Researcher: This site mixes greasy and charged chemistry: leucines, alanines and a phenylalanine on helices, alongside arginines, a glutamate and an aspartate. How does a nanobody cover the nonpolar part while satisfying the charges? The target is a ribosomal protein eL8/eL30/eS12/Gadd45 domain-containing protein from a Clostridiales bacterium.

Target sequence: MEKQTENSRLLLTLGLAARAGALIYGTDMVCAALRRAKGAPLLVIEASDTSANTRKKLTDKCRHYKVRHIVVPHSMAALGRALGKGALAAVGIVDREFCRAVEKQLDGWRDSDEG

Starting nanobody: QVQLVESGGGLVQAGGSLRLSCAASGNLSGFYLMGWYRQTPGSQRELVATILSVDGKFAGNTNYVDSVKGRFTISGDNAKNTVYLQMSSLKPEDTAVYYCNLTRADPTGGTAYDYWGQGTQVTVSS

The two are predicted to dock like this:
Amino acid sequence: MEKQTENSRLLLTLGLAARAGALIYGTDMVCAALRRAKGAPLLVIEASDTSANTRKKLTDKCRHYKVRHIVVPHSMAALGRALGKGALAAVGIVDREFCRAVEKQLDGWRDSDEG
Amino acid sequence: QVQLVESGGGLVQAGGSLRLSCAASGNLSGFYLMGWYRQTPGSQRELVATILSVDGKFAGNTNYVDSVKGRFTISGDNAKNTVYLQMSSLKPEDTAVYYCNLTRADPTGGTAYDYWGQGTQVTVSS
């Protein structure tokens, strides 16, 4: 059971990352960016209410490229609103400081085994 | 609880340079984004450049609007809690009021706080 304050802080941190130009938006763009030799996502954040097909696609891609993937307790609508977008299934974080900040806020959360 | 003071604006010929400074004071611990926005009359403020700070130290994570890339450089001085915007190859379209901004998450959650300076005029003449 997550505290509302911790969940809200995560969305605000992602909002700062958006202003800093440190995000890649959307499932297709994230999956394409995972192939980059430089500037690839260092952490992939996925909304809670994505389809099974989307979940599998992101899980398989992140495992293949050995990028940490976390499903957060926020809907696609909430994630999109926090980032000034329409509904948004996933974002990639391309900046190590923002990755560390997000990881600190996700007490006990982590992807299945890809660090 | 954070105060921002800009300086360094003025009149400059096209192709010239200016350096803006933004001195921050107050509670500066934690994770926050500082930057510069600019505004012309009748328009909304436009992001110009940002720099990340972690625990009062500038981390060097910078972002720029496309129109200033290669011409403007944002940097920070940890000892002075000051952010600089070095503006080079200035064009008449860079004429605006430039505002320093600091944005941080509310420590209790739920809200971002924006702190703004008073603004400094930059005028680029042909």

Modeller: Every structure and binding outcome we discuss is a computational prediction, with nothing measured. Numbering runs sequentially along each chain, without an antibody scheme.

Researcher: Take F to H at position 31, in the binder's CDR1. The phenylalanine rests against target L16, F98 and A101. Does the mutant bind better?

Modeller: No, it is predicted to bind far worse, and it has no reliable docked position. Histidine keeps a ring, but its polar nitrogens are probably costly to bury among these hydrocarbon side chains.

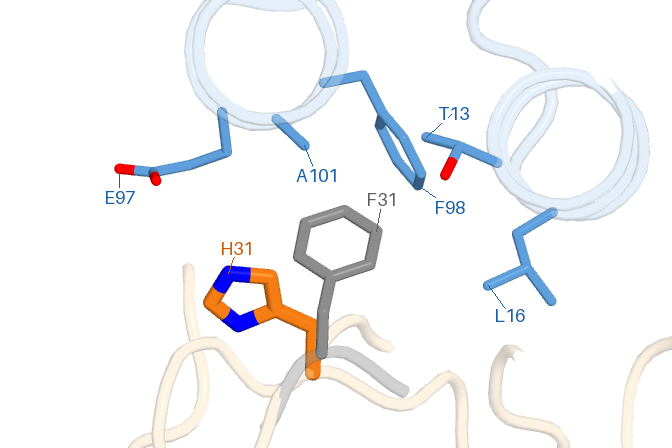
F to H at binder position 31, overlaid on the earlier pose near target L16, F98 and A101, with the old side chain gray, the new one orange and target residues blue. In every panel, a dashed line is a polar contact in that particular model; the discussion ignores those that don't recur across predictions.

Researcher: Is F to L at position 31, facing that same patch, an upgrade?

Modeller: No, more of a predicted sidegrade. Leucine retains only the contact with target F98, while binder L33 picks up target L16. A fairly large hydrophobic residue seems sufficient, perhaps with help from its neighbour. The working design keeps F31.

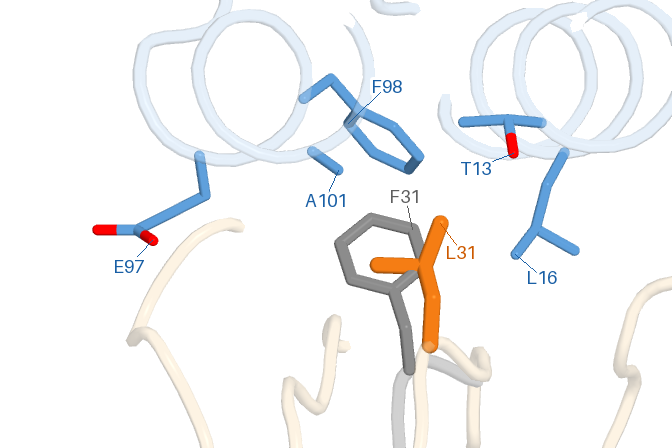
F to L at binder position 31, with target L16, F98 and A101.

Researcher: In CDR2, binder L52 lies against target E97 and F98. Which direction does affinity move with L to V at position 52?

Modeller: Sharply downward in the prediction, with no trustworthy pose. Valine is still nonpolar but a carbon shorter, so it may lack the reach to cover those residues.

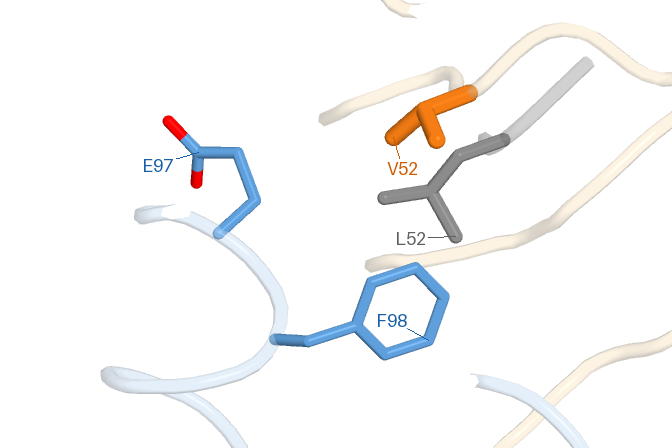
L to V at binder position 52, with target E97 and F98.

Researcher: Binder L33, in CDR1, contacts target R19 and A20. Does L to I at position 33 impair binding?

Modeller: Yes, predicted binding is badly impaired, and the placement becomes uncertain. Isoleucine has leucine's size but branches nearer the backbone, which suggests that this spot is sensitive to shape.

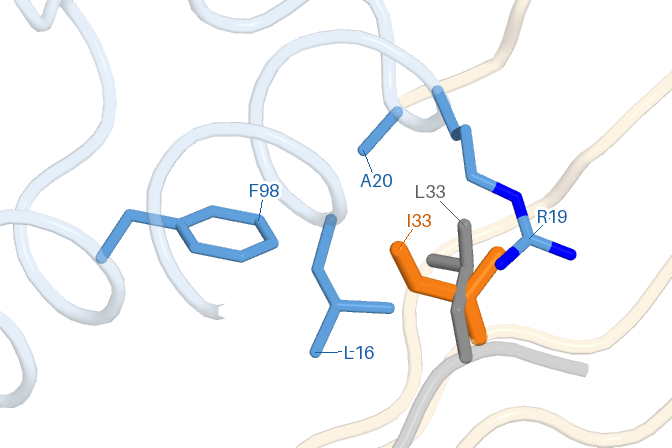
L to I at binder position 33, with target L16, R19, A20 and F98.

Researcher: Binder T111, in CDR3, only grazes target L12. Does the mutant with T to G at position 111 lose affinity?

Modeller: No, it gains a great deal of predicted affinity and becomes the working design. Glycine makes no lasting target contact itself. Elsewhere, binder F31 and V54 gain contact with target E97, and binder L33 with target L16, while the backbone of binder P107 loses its hydrogen bond to target R9. Glycine may let the loop bend more comfortably and the other loops settle in.

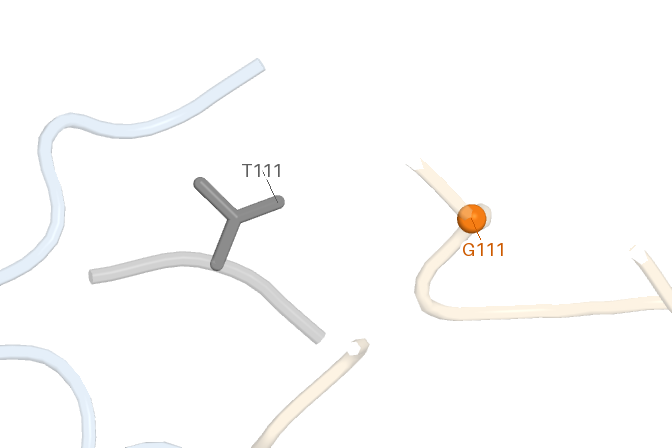
T to G at binder position 111, with the old binder overlaid on the new pose and no target residue near enough to draw.

Researcher: Next door, binder A112 has no persistent contact with the target. Would the binder bind better or worse after A to Y at position 112?

Modeller: Better, by the prediction, so Y112 joins G111 in the working design. The tyrosine lies against target L12 and L16 and hydrogen bonds to the L12 backbone. The pose shifts: binder N61 gains packing against target D95, and binder P107 recovers its bond to target R9. Binder A105 leaves target T13, and binder D106 gives up its contact and salt bridge with target R9. Covering the leucines with a ring while making a polar bond plausibly outweighs those losses.

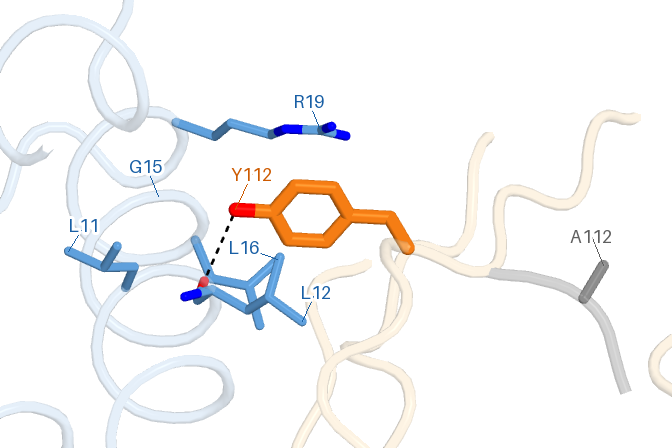
A to Y at binder position 112, with the old binder overlaid on the new pose beside target L12, G15 and L16.

Researcher: Binder L52 still meets target E97 and F98. Does the binder do better with L to S at position 52?

Modeller: No, far worse in the model. Serine touches F98 but loses E97. Together with the valine result, this suggests a need for leucine's length and nonpolar bulk.

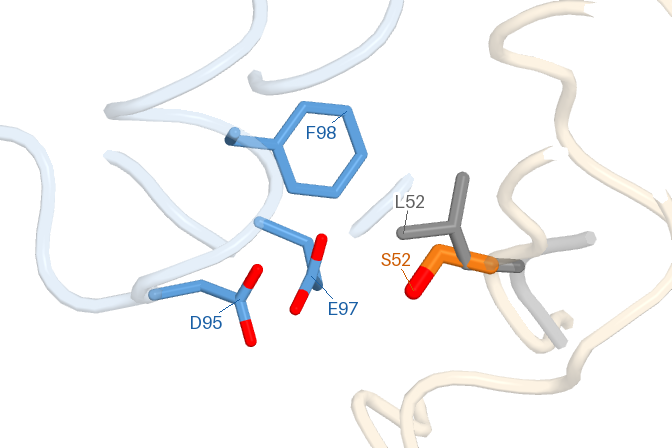
L to S at binder position 52, with target D95, E97 and F98.

Researcher: Is F to V at position 31 an upgrade? The binder's ring still sits on target L16, F98 and A101.

Modeller: No, a large predicted downgrade. Valine only brushes those residues. Since leucine is tolerated and histidine is not, the position appears to need both enough size and a nonpolar character.

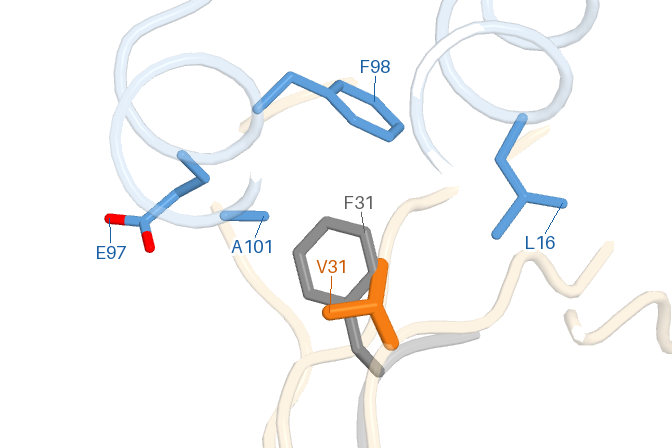
F to V at binder position 31, with target L16, F98 and A101.

Researcher: Binder V54, in CDR2, leans on target E97. Where does affinity go with V to M at position 54?

Modeller: Steeply downward, as computed. Methionine holds no stable target contact, and binder P107 loses its backbone bond to target R9. A compact side chain may sit against E97 more readily than a long, flexible one.

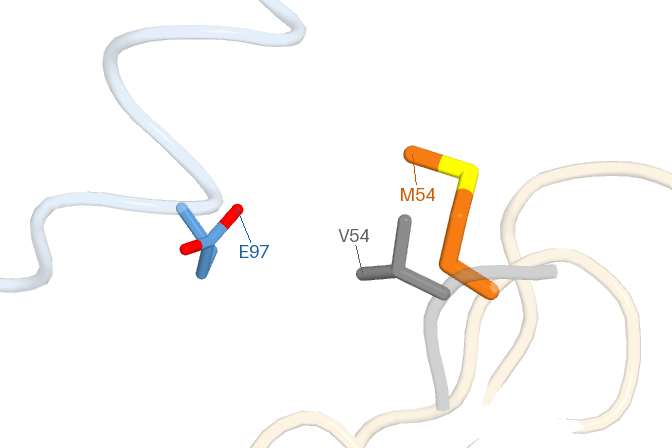
V to M at binder position 54, with target E97.

Researcher: Binder T103, in CDR3, touches target L16 and hydrogen bonds to target R19. Does T to L at position 103 impair binding?

Modeller: Yes, severely in the prediction, and no dependable pose emerges. Threonine offers a methyl group and a hydroxyl, suiting a spot between a leucine and an arginine. Leucine removes the hydroxyl and adds bulk, and either could be responsible.

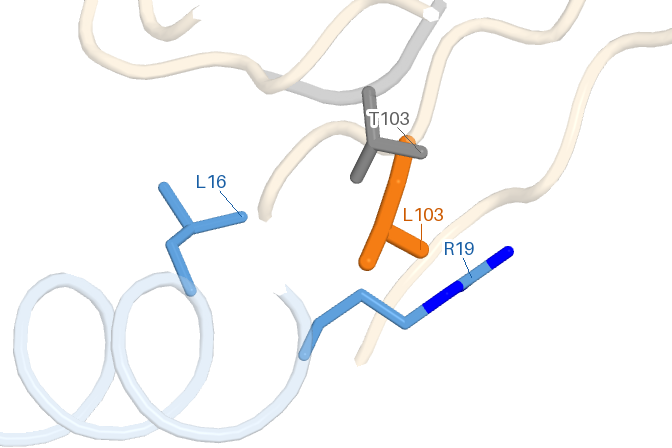
T to L at binder position 103, with target L16 and R19.

Researcher: In the working design, binder G111 just skims target L12. Is affinity lost with G to M at position 111?

Modeller: Yes, much of the predicted affinity is lost. Methionine also only skims L12, and binder Y112 loses contact with target L16. Glycine beats both threonine and methionine, so a side chain here probably hinders the loop's fit.

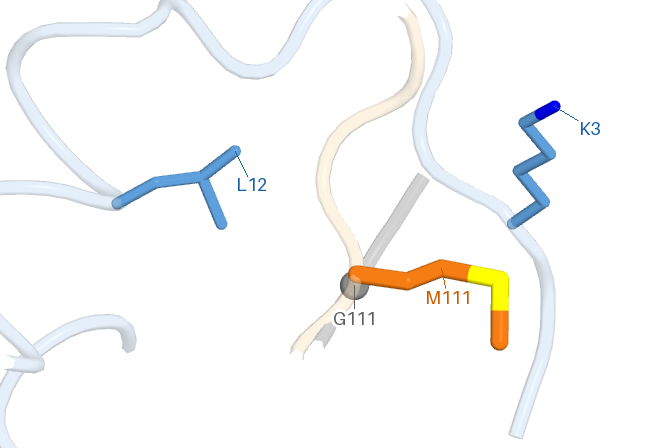
G to M at binder position 111, with target K3 and L12.

Researcher: Binder D55, in CDR2, has no regular partner on the target. Would binding be better or worse after D to E at position 55?

Modeller: Neither, it is expected to be similar. Glutamate finds no lasting partner either, and keeping the charge outside the interface presumably disturbs little. D55 stays.

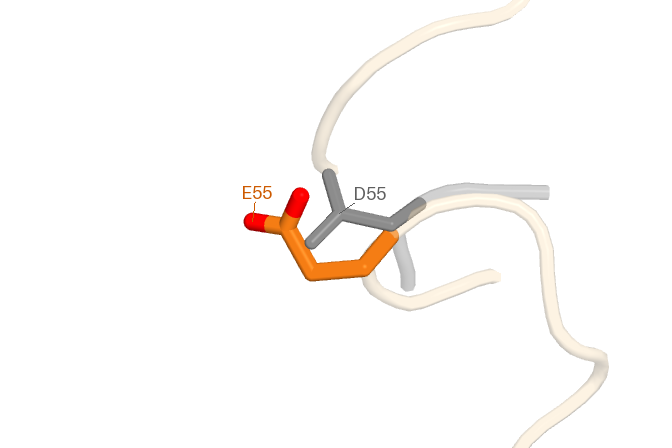
D to E at binder position 55, with no target residue near enough to draw.

Researcher: Binder A105, in CDR3, sits against target L12. Does A to S at position 105 give better binding?

Modeller: No, predicted binding is worse. Serine still meets L12, so the contacts alone don't explain it. A hydroxyl beside a leucine may give up water without gaining a partner.

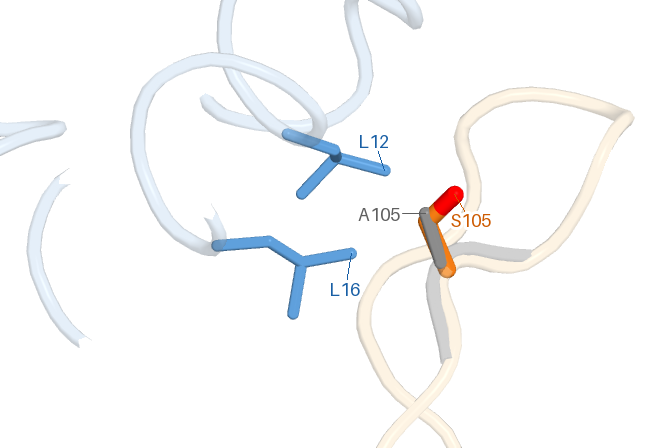
A to S at binder position 105, with target L12 and L16.

Researcher: Binder G109, also in CDR3, lightly touches target S8, R9 and L12. Is G to D at position 109 an upgrade?

Modeller: No, a downgrade in the model. Aspartate makes no sustained target contact, so there is no salt bridge to R9. Binder P107 now rests against target R9 but loses its backbone hydrogen bond there. Replacing glycine may alter the turn of the loop.

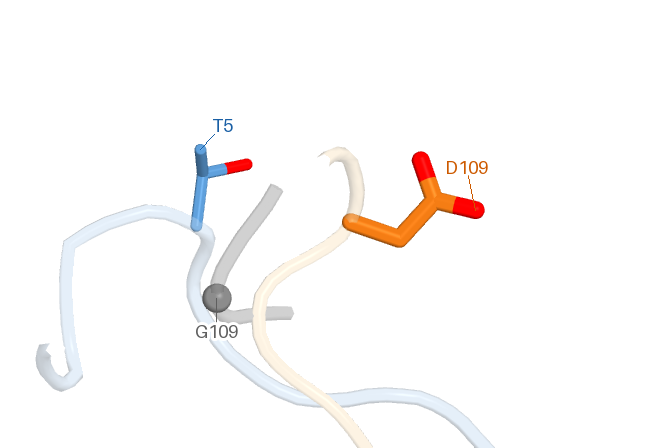
G to D at binder position 109, with the old binder overlaid on the new pose near target T5.

Researcher: Binder A59, in CDR2, contacts target E97. Which way does affinity move with A to L at position 59?

Modeller: Downward, according to the prediction. Leucine keeps the E97 contact, but binder N61 loses its packing against target D95. The extra bulk may nudge this stretch away from the target's acidic edge.

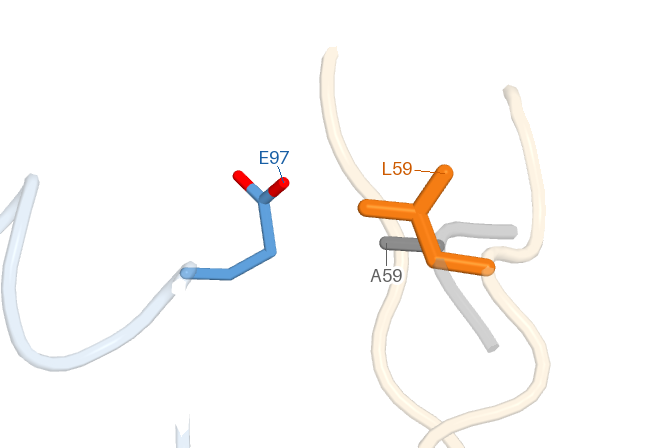
A to L at binder position 59, with target E97.

Researcher: Binder L33 remains against target R19 and A20. Does L to Y at position 33 impair binding?

Modeller: Yes, modelled binding is heavily impaired. The binder adopts a different pose, with tyrosine against target L12, T13 and L16 and hydrogen bonded to T13. The ring probably cannot fit where leucine sits, and its new contacts don't compensate. As with isoleucine, shape seems to matter.

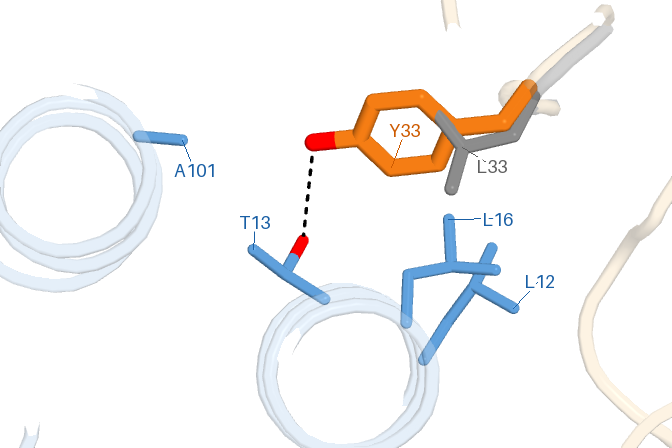
L to Y at binder position 33, with the old binder overlaid on the new pose beside target L12, T13 and L16.

Researcher: Which design comes out best overall?

Modeller: The one carrying T to G at position 111 and A to Y at position 112. It is predicted to bind far better than the start, with a confidently modelled interface.

Final nanobody: QVQLVESGGGLVQAGGSLRLSCAASGNLSGFYLMGWYRQTPGSQRELVATILSVDGKFAGNTNYVDSVKGRFTISGDNAKNTVYLQMSSLKPEDTAVYYCNLTRADPTGGGYYDYWGQGTQVTVSS

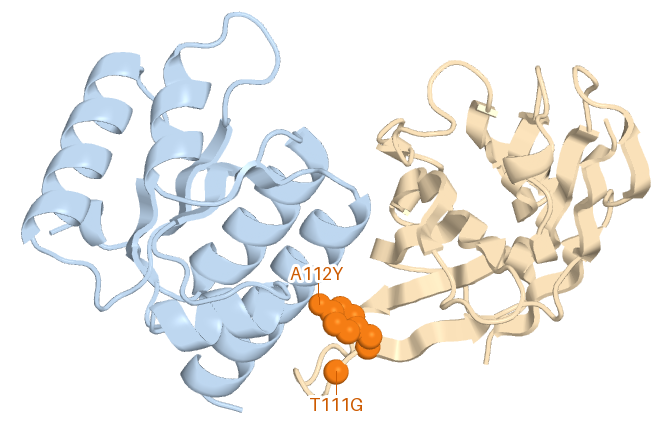
The whole final complex, with the target pale blue, the binder pale orange and the changed side chains as orange spheres.

Researcher: So what does this target want from a binder?

Modeller: The predictions favor well-fitted nonpolar cover: phenylalanine or leucine at binder position 31 facing target F98, leucine at 33 against R19 and A20, and leucine at 52 against E97 and F98. Compact V54 and A59 suit the edge at target E97. In CDR3, they favor alanine at 105 beside target L12, glycines at 109 and 111, and tyrosine at 112 over target L12 and L16.

Around that core, target R19 takes a hydrogen bond from binder T103, a salt bridge from D114 and a backbone bond from framework N63. Binder N61 bonds to target D95, and the P107 backbone to target R9. Of these polar contacts, only position 103 is tested directly, and threonine is preferred to leucine.

The predictions argue against shrinking the hydrophobic anchors too far, placing polar groups on the nonpolar patch, reshaping L33, or adding bulk at binder positions 54, 59, 103, 109 and 111.